Edits to a minibinder against a bacterial acyl-CoA transferase

The target was a bacterial acyl-CoA transferase, or possibly one domain of it.

Target sequence: MSQRENAIGAVFAVLGQLSLVTMVKRNAALPERIADHAMAILRDGEMGEPEVSLSPLTYHWQHQVAIELFVADPDAAARDSRMDGLLTELASLIEADRTLAGVVEYAEIGQPKFDELAPEGTSGIKACLLPVVLHYSSSGPLN

Starting binder sequence: SDKEEKEKKEKMIEVLREKIRINEEEKEKAKKKGGKKNAKEEIAKLEMQIRLLEYVIRQIEKELQ

Backbone model:
């Protein structure tokens, strides 16, 4: 399994530990309904341009993945509070072990970007895009 | 009335679909700027916004059935 797939899988496993999330998907569309709680979608994102060193030949990646978080609730204050709880728990999990069980050299949390849509007569939904940079190395671009 | 509520929901769907079209145009413009970090982050946010708009449209459409 490539170092890329190991790194993405480590983030996916962290998302699976979120107690407030009922569904974690990878590169997926939103389902027919977001259930009573919250949902996370991991986007593979971009590996970017590696930094390459020699002796031995090593590719150093700063691979940016994106975590999308969604909270559906008719109450705006509840959406805000639950989103804050998700981000707080996610930060605690990553800060407790930035190596993600030794799979990456370190994970770097980026700046969250929020959006919200609550047209009159609908249940509102709050979303967050959280970039995470995974620092890992490989012996080649595909391994 | 039921007819007035249906018309309001249908107009809301039209507004949301127009927002999707605008976001798709902005996304294509950002792709043409190339691989700059700010452009990639803008594309990712626009894609999330489109998915959010599509989700809300589906919820409104279910209420019209």
């Amino acid at each position: 399994m490539s170092q890329r797939e190991n790194a993405i899988g480590a983030v996916f496993a962290v998302l699976g530990q979120l107690s407030l999330v009922t569904m974690v998907k990878r590169n997926a569309a939103l389902p027919e309904r977001i259930a009573d709680h919250a949902m996370a979608i991991l986007r593979d994102g971009e590996m970017g341009e590696p930094e390459v060193s020699l002796s031995p030949l090593t590719y150093h990646w700063q691979h940016q993945v994106a975590i999308e978080l969604f909270v559906a609730d008719p109450d705006a204050a509840a959406r805000d509070s639950r989103m804050d709880g998700l981000l707080t728990e996610l930060a605690s999990l990553i800060e407790a072990d930035r190596t993600l069980a030794g799979v990456v050299e370190y994970a770097e949390i980026g700046q969250p970007k929020f959006d919200e849509l609550a047209p009159e007569g609908t249940s509102g939904i709050k979303a967050c895009l959280l970039p995470v940079v995974l620092h890992y190395s490989s012996s080649g671009p595909l391994n | 009335s039921d007819k007035e509520e249906k018309e309001k929901k249908e107009k809301m769907i039209e507004v949301l679909r127009e927002k999707i079209r605008i976001n798709e145009e902005e996304k294509e413009k950002a792709k043409k700027k190339g691989g700059k970090k700010n452009a990639k982050e803008e594309i990712a946010k626009l894609e999330m916004q489109i998915r959010l708009l599509e989700y809300v449209i589906r919820q409104i459409e279910k209420e019209l059935q």

All structures and outcomes here were computed, and statements about binding are predictions that no experiment has tested.

Trial 1 combined p.Met12Gln in the binder's first helix with p.Lys40Gln in its second. Met12 had rested against target Pro119, in a loop, and Lys40 against target Glu46. The pair outperformed the starting design in silico and became the current lead. Gln12 hydrogen-bonded to the backbone of target Glu120, while Gln40 kept the Glu46 contact. The new bond may have helped, but the two edits were not separated.

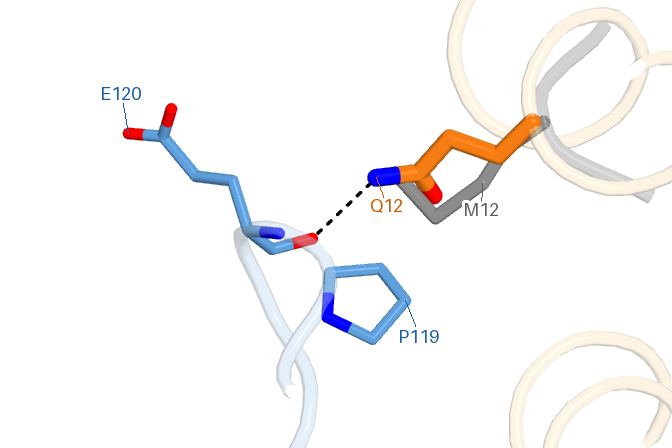
The p.Met12Gln edit beside target Pro119 and Glu120, with the old side chain gray, the new one orange and target residues blue. Each close-up shows one of several predicted models, with close polar atoms joined by dashes; the text goes by what most predictions agree on, which may be fewer bonds.

Trial 2 introduced p.Met48Arg in the second helix, where methionine lay across the target strand residues Glu68, Phe70, Ala127, Cys128 and Leu129. The edit was predicted to be strongly deleterious. The binder could no longer be placed reliably, probably because this largely nonpolar patch was a poor setting for a charged group, even with Glu68 nearby.

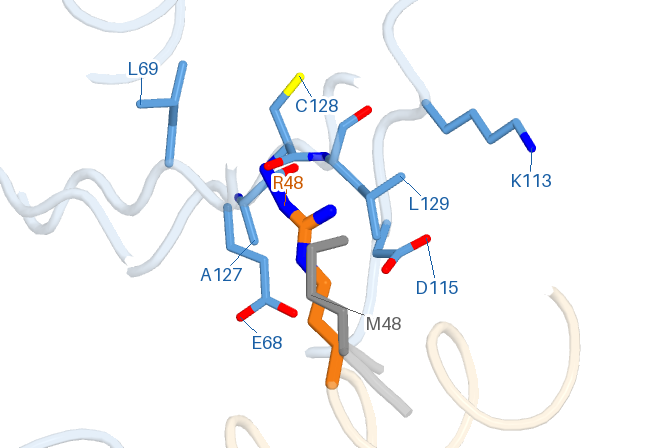
The p.Met48Arg edit with target Glu68, Ala127, Cys128, Leu129 and their neighbors.

Trial 3 made p.Met48Ile, placing a branched hydrophobic residue on the same patch. It underperformed the current lead in silico by a wide margin. Ile48 touched target Glu68, Leu117 and Leu129 but not Phe70, Ala127 or Cys128, and binder residues 40, 45 and 51 also lost contacts. Hydrophobicity alone appeared insufficient without methionine's reach and flexibility.

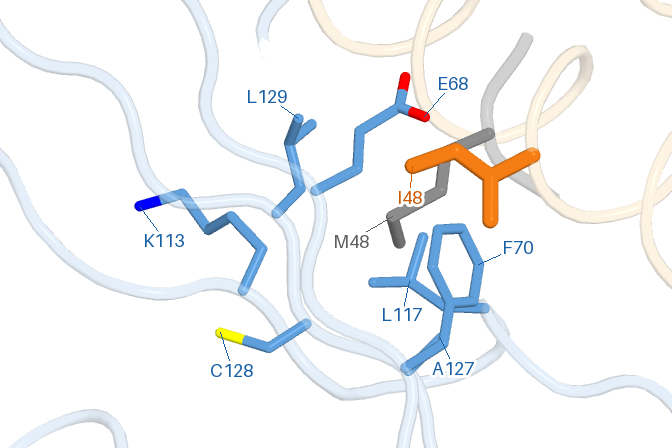
The p.Met48Ile edit among target Glu68, Phe70, Leu117, Ala127 and Leu129.

Trial 4 tested p.Glu41Gln at a second-helix position that only grazed target Gln64, Lys113 and Pro131. The change was predicted to be neutral, and the current lead was kept. Gln41 lay against target Gln64 and hydrogen-bonded to it, but an exposed bond competes with water and may have added little.

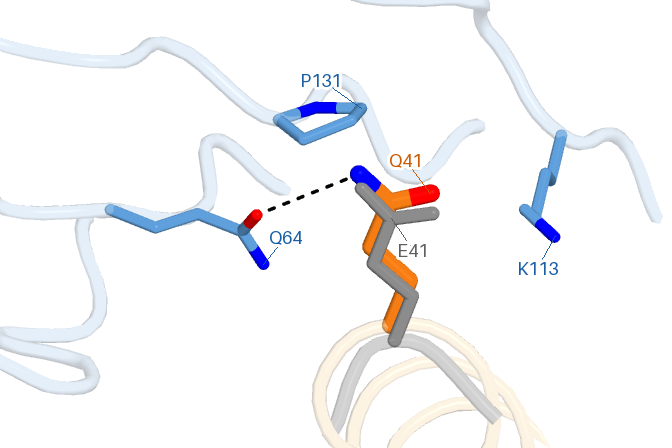
The p.Glu41Gln edit near target Gln64, Lys113 and Pro131.

In trial 5, p.Met48Phe set an aromatic ring where methionine had spanned target Glu68, Phe70 and Ala127 to Leu129. A large deleterious effect was predicted. Phe48 retained all these partners, but binder Gln12 lost its bond to target Glu120, and binder Leu52 and Leu53 separated from target Ile125 and Leu117, respectively. The rigid ring may have fitted only by displacing the rest of the binder.

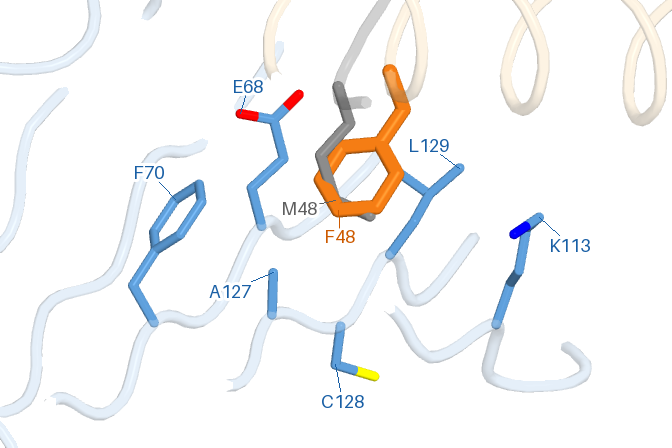
The p.Met48Phe edit against target Glu68, Phe70, Ala127, Cys128 and Leu129.

Trial 6 paired p.Arg51Tyr with p.Glu63Ser, both in the second helix. Arg51 had formed a salt bridge with target Glu68 while lying against the like-charged Arg43, and Glu63 had only brushed target Gly121. This variant heavily underperformed in silico. Tyr51 hydrogen-bonded to Arg43 and touched Glu68, whereas Ser63 had no lasting partner. Binder Met48 lost target Glu68 and Phe70, suggesting that the ring crowded its neighbor, although tyrosine was not tested alone.

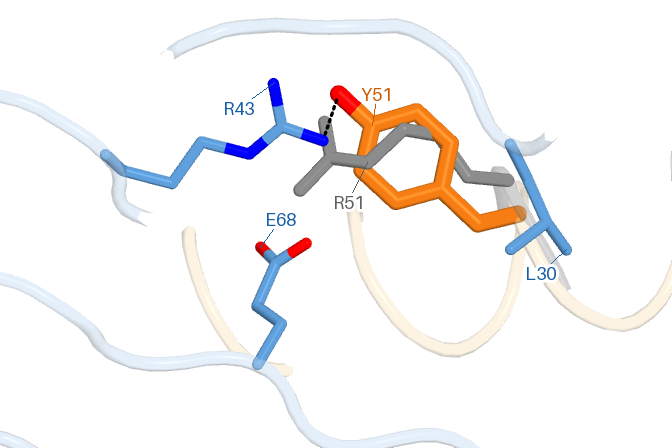
The p.Arg51Tyr edit with target Leu30, Arg43 and Glu68.

Trial 7 brought together p.Leu52Phe and p.Lys62Trp. Leu52, a helical turn beyond Met48, had nestled among target Phe70, Asp115, Leu117 and Ile125, and Lys62 had held target Glu32 through a salt bridge and a backbone hydrogen bond. The combination was predicted to be highly deleterious. Phe52 touched Glu116, Leu117 and Ile125 but not Phe70 or Asp115, and Trp62 merely skimmed target Arg33. Excess bulk at 52, the lost charge pair at 62, or both could have been responsible.

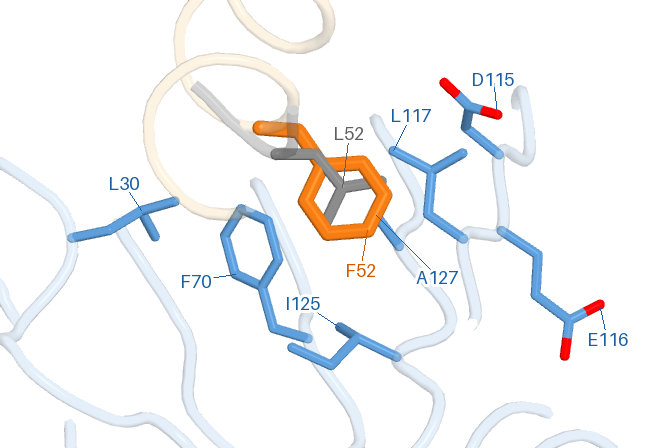
The p.Leu52Phe edit with target Phe70, Asp115, Glu116, Leu117 and Ile125.

Trial 8 applied p.Glu41Thr to the glutamate loosely bordering target Gln64, Lys113 and Pro131. The edit was predicted to be beneficial and was carried forward in the current lead. Thr41 hydrogen-bonded to Gln64, and binder Gln40 gained contact with that residue, including a bond to its backbone. Glutamine at 41 had also bonded to Gln64 without benefit, so threonine's compact, branched shape may have mattered more, perhaps letting the helix settle closer.

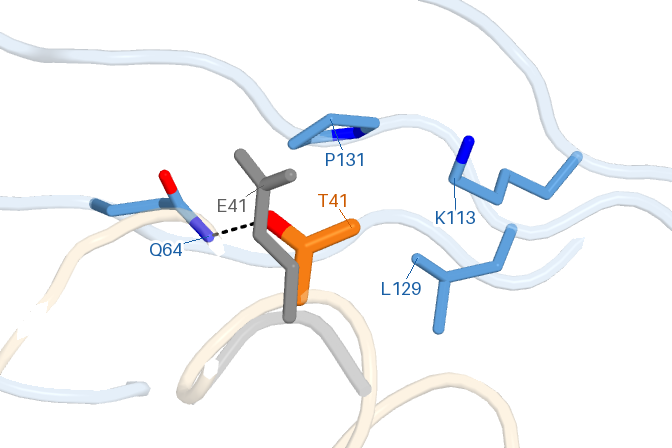
The p.Glu41Thr edit near target Gln64, Lys113, Leu129 and Pro131.

Trial 9 combined p.Thr41Ile, which removed the side chain bonded to target Gln64, with p.Glu63Ala at the faint contact with target Gly121. The predicted effect was neutral, leaving the current lead unchanged. Ile41 rested against target Gln64 and Lys113, Ala63 made no steady contact, and binder Gln40 let go of Gln64. The hydrogen bonds thus seemed replaceable, consistent with a role for the branched shape shared by threonine and isoleucine.

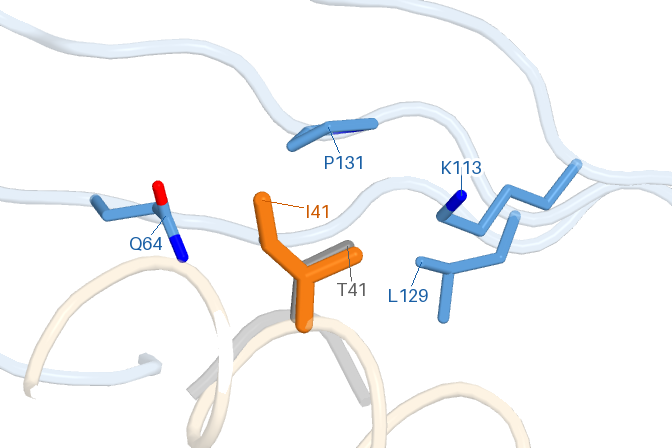
The p.Thr41Ile edit beside target Gln64, Lys113, Leu129 and Pro131.

Trial 10 joined p.Met48Lys, on the patch around target Phe70 and Leu129, with p.Arg58Ser, where arginine had hydrogen-bonded to the backbone of target Pro31. In silico, the pair underperformed severely. No dependable binding arrangement emerged. The earlier arginine result made a charge at 48 the likely cause, though the loss of Arg58 may have contributed.

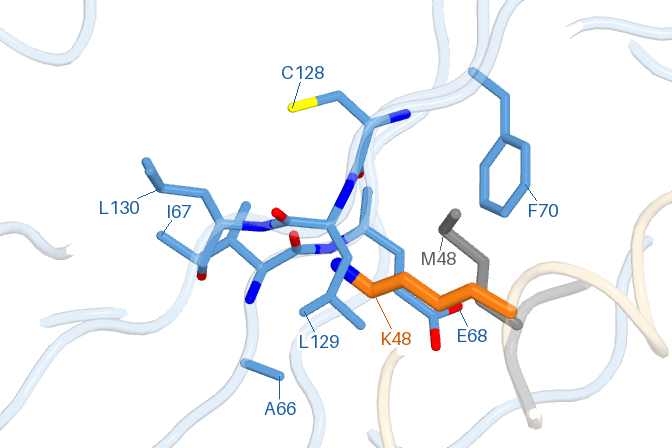
The p.Met48Lys edit, overlaid on the earlier design's pose, with target Glu68, Phe70, Cys128 and Leu129.

Trial 11 made p.Gln12Tyr and p.Tyr55Met. Gln12 had bonded to the backbone of target Glu120, while Tyr55, in the second helix, had contacted target Leu30, Arg33, Ile34 and Ile125 and bonded to the Ile34 backbone. Together the edits were predicted to be deleterious. Tyr12 leaned on target Pro119, Met55 kept only Leu30 and Ile34, and binder Lys62 lost its backbone bond to target Glu32. A weaker hold on this loop was a plausible cause, since methionine lacks tyrosine's broad ring and hydroxyl, but neither edit was isolated.

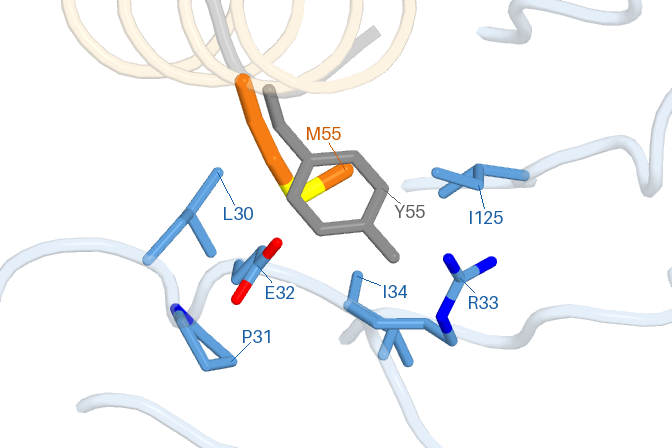
The p.Tyr55Met edit beside the target loop from Leu30 to Ile34 and target Ile125.

In trial 12, p.Gln12Leu alone replaced the residue bonded to the target Glu120 backbone. It performed on a par with the current lead in silico and was not retained. Leu12 lay against target Pro119, as methionine originally had. Nonpolar contact apparently served about as well as the hydrogen bond, which cautioned against crediting that bond with the gain in trial 1.

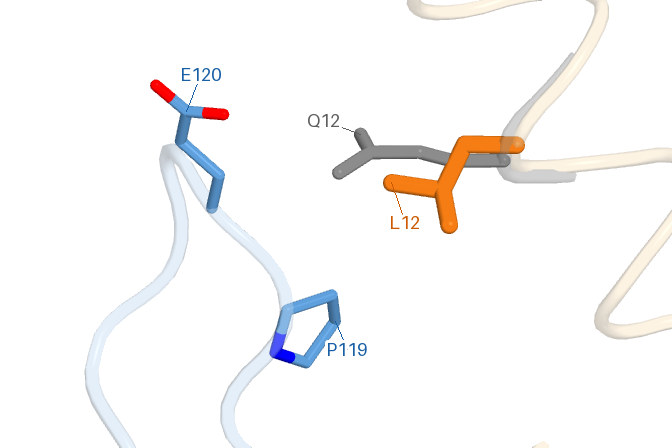
The p.Gln12Leu edit next to target Pro119 and Glu120.

Trial 13 examined p.Arg51Leu, removing both the salt bridge to target Glu68 and the like-charge contact with target Arg43. The substitution was predicted to be neutral and was not adopted. Leu51 made only glancing contacts with target Ala29, Leu30, Arg43, Glu68 and Phe70. The lost attraction and the relieved repulsion may have roughly cancelled.

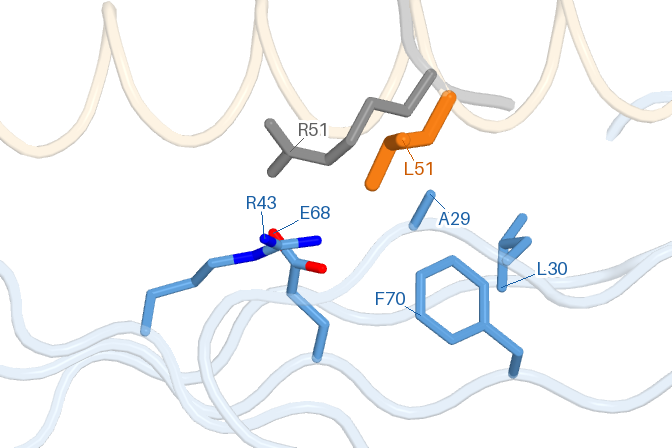
The p.Arg51Leu edit among target Ala29, Leu30, Arg43, Glu68 and Phe70.

Trial 14 coupled p.Leu52Trp with p.Arg58Ile. In the current lead, Leu52 touched target Phe70, Leu117 and Ile125, and Arg58 bonded to the target Pro31 backbone. The variant underperformed by a large margin in silico. Trp52 reached target Leu30 and Ile34 and bonded to the Leu117 backbone but left Phe70, while Ile58 found no stable partner. Binder Gln12 and Gln40 also lost their backbone bonds, suggesting that the binder had shifted, possibly to accommodate the large ring.

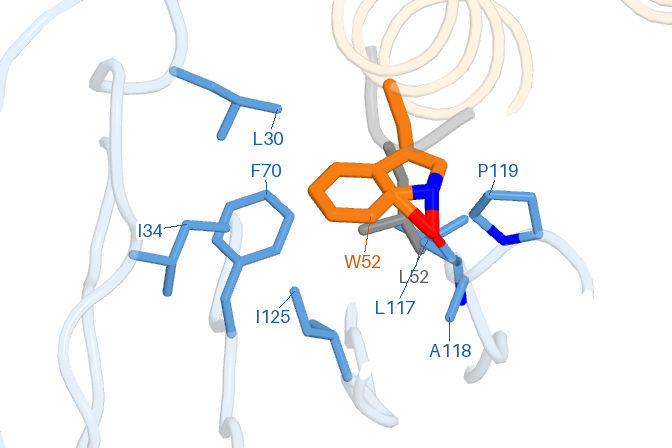
The p.Leu52Trp edit with target Leu30, Ile34, Phe70, Leu117 and Ile125.

Trial 15 made p.Lys37Pro and p.Glu63Lys at opposite ends of the second helix. Lys37 had been at the fringe of target Gln64 and Val133, and Glu63 at the fringe of target Gly121. The pair was predicted to be neutral, so the current lead stood. Pro37 remained marginal, Lys63 bonded to the Gly121 backbone, and binder Lys8 formed a salt bridge with target Glu120. These peripheral contacts were probably too exposed to add much.

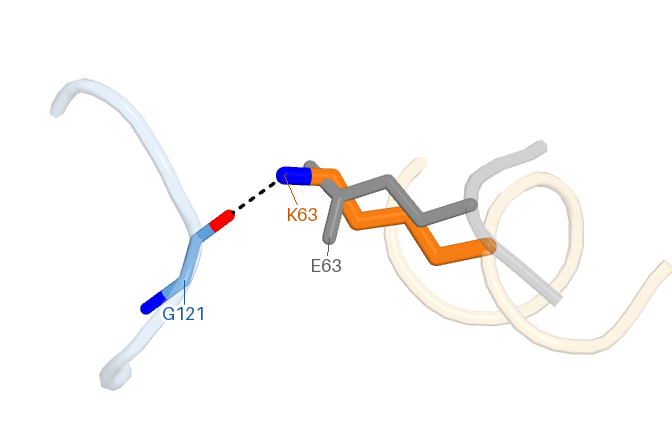
The p.Glu63Lys edit near target Gly121.

Trial 16 combined p.Lys37Glu, at the same loose contact with target Gln64 and Val133, with p.Gln40Tyr, where glutamine touched target Glu46 and Gln64 and bonded to the latter's backbone. The variant roughly matched the current lead in silico and was set aside. Glu37 had no persistent partner, whereas Tyr40 spread over target Gly45, Glu46, Gln64, Val65 and Ala66. The broader contact may have been offset by the loss of both binder Gln40's and Thr41's bonds to Gln64.

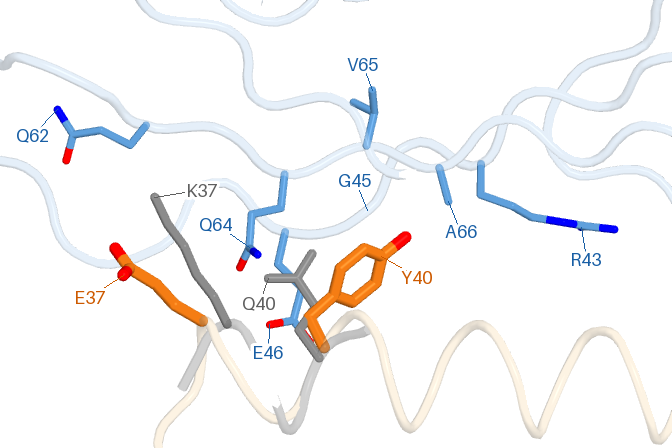
The p.Gln40Tyr and p.Lys37Glu edits with target Gly45, Glu46, Gln62, Gln64, Val65 and Ala66.

Trial 17 paired p.Arg51Lys, between target Arg43 and Glu68, with p.Leu53Phe, where leucine rested on target Leu117. A deleterious effect was predicted. Lys51 stayed beside Arg43 without bridging to Glu68, Phe53 kept Leu117, and binder Gln12 lost its bond to target Glu120. Unlike leucine at 51, lysine may have retained a charge penalty with no compensation, although the added bulk at 53 could also have been the cause.

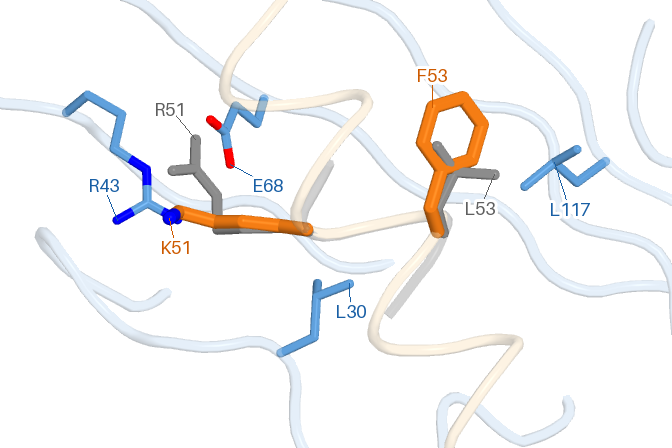
The p.Arg51Lys and p.Leu53Phe edits with target Leu30, Arg43, Glu68 and Leu117.

Trial 18 introduced p.Lys37Leu and p.Leu53Arg. Lys37 had scarcely reached target Gln64 and Val133, and Leu53 had contacted target Leu117. This design outperformed the current lead in silico and replaced it. Leu37 settled against Gln64, and Arg53 formed a salt bridge with target Asp115 while remaining on Leu117. Binder Leu16 also gained Leu117, and Thr41 gained target Lys113 and Pro131. Arginine's nonpolar stem and charged tip seemed well matched to the adjacent leucine and aspartate, but the gain belonged to the pair.

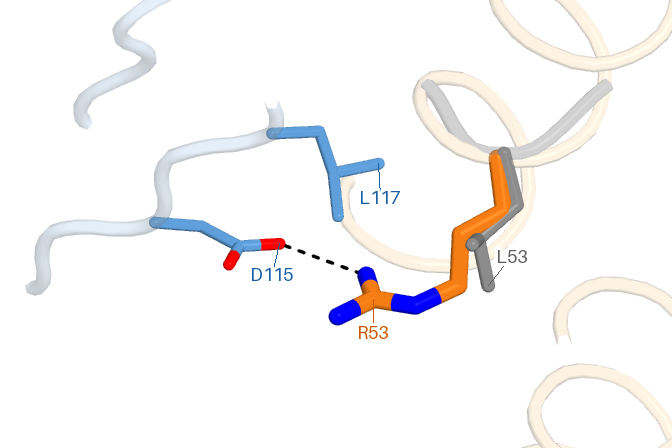
The p.Leu53Arg edit with target Asp115 and Leu117.

Trial 19 tested p.Leu52Trp alone, again replacing the leucine among target Phe70, Leu117 and Ile125. It was predicted to be strongly deleterious. Trp52 touched target Leu30, Ile34, Leu117, Pro119 and Ile125 but not Phe70. Binder Arg53 lost its salt bridge, Leu16 left target Leu117, and Tyr55 left target Arg33. Tryptophan was therefore enough to cause a large predicted loss, probably because it was too big to fit without disturbing its neighbors.

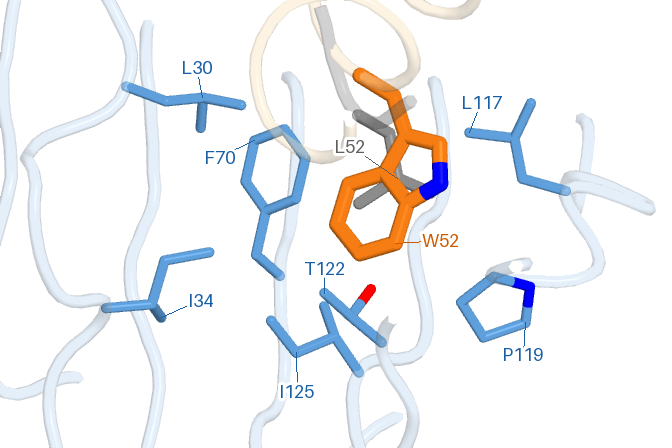
The p.Leu52Trp edit among target Leu30, Ile34, Phe70, Leu117, Pro119 and Ile125.

The best design overall came from trial 18 and carried p.Met12Gln, p.Lys37Leu, p.Lys40Gln, p.Glu41Thr and p.Leu53Arg. It far outperformed the starting design in silico, and its interface was predicted with confidence.

Final binder sequence: SDKEEKEKKEKQIEVLREKIRINEEEKEKAKKKGGKLNAQTEIAKLEMQIRLREYVIRQIEKELQ

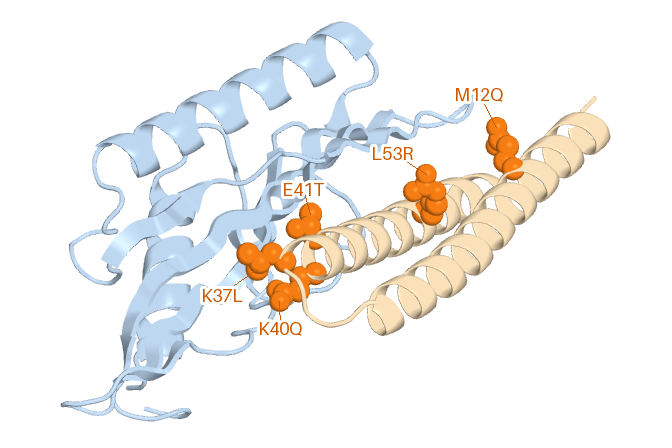
The whole final complex, with the target pale blue, the binder pale orange and side chains that differ from the start shown as orange spheres.

Overall, the predictions favored a second helix with closely fitting, medium-sized hydrophobic residues at its center: Met48 on target Phe70 and Ala127 to Leu129, and Leu52 among target Phe70, Leu117 and Ile125. Charged, branched or aromatic replacements at 48 and aromatic rings at 52 were best avoided, even when they preserved or added contacts. On weaker evidence from paired edits, the predictions also favored keeping binder Tyr55, Arg58 and Lys62 along the target loop from Leu30 to Ile34.

The predicted gains came from around this center: a compact, branched residue at binder position 41 near target Gln64, Arg53 beside target Asp115 and Leu117 together with Leu37, and Gln12 together with Gln40. Position 51 accepted arginine or leucine, whereas tyrosine and lysine appeared only in underperforming pairs. Positions 12, 37, 40 and 63 tolerated varied side chains, and an extra hydrogen bond at the edge was not in itself enough to improve predicted binding.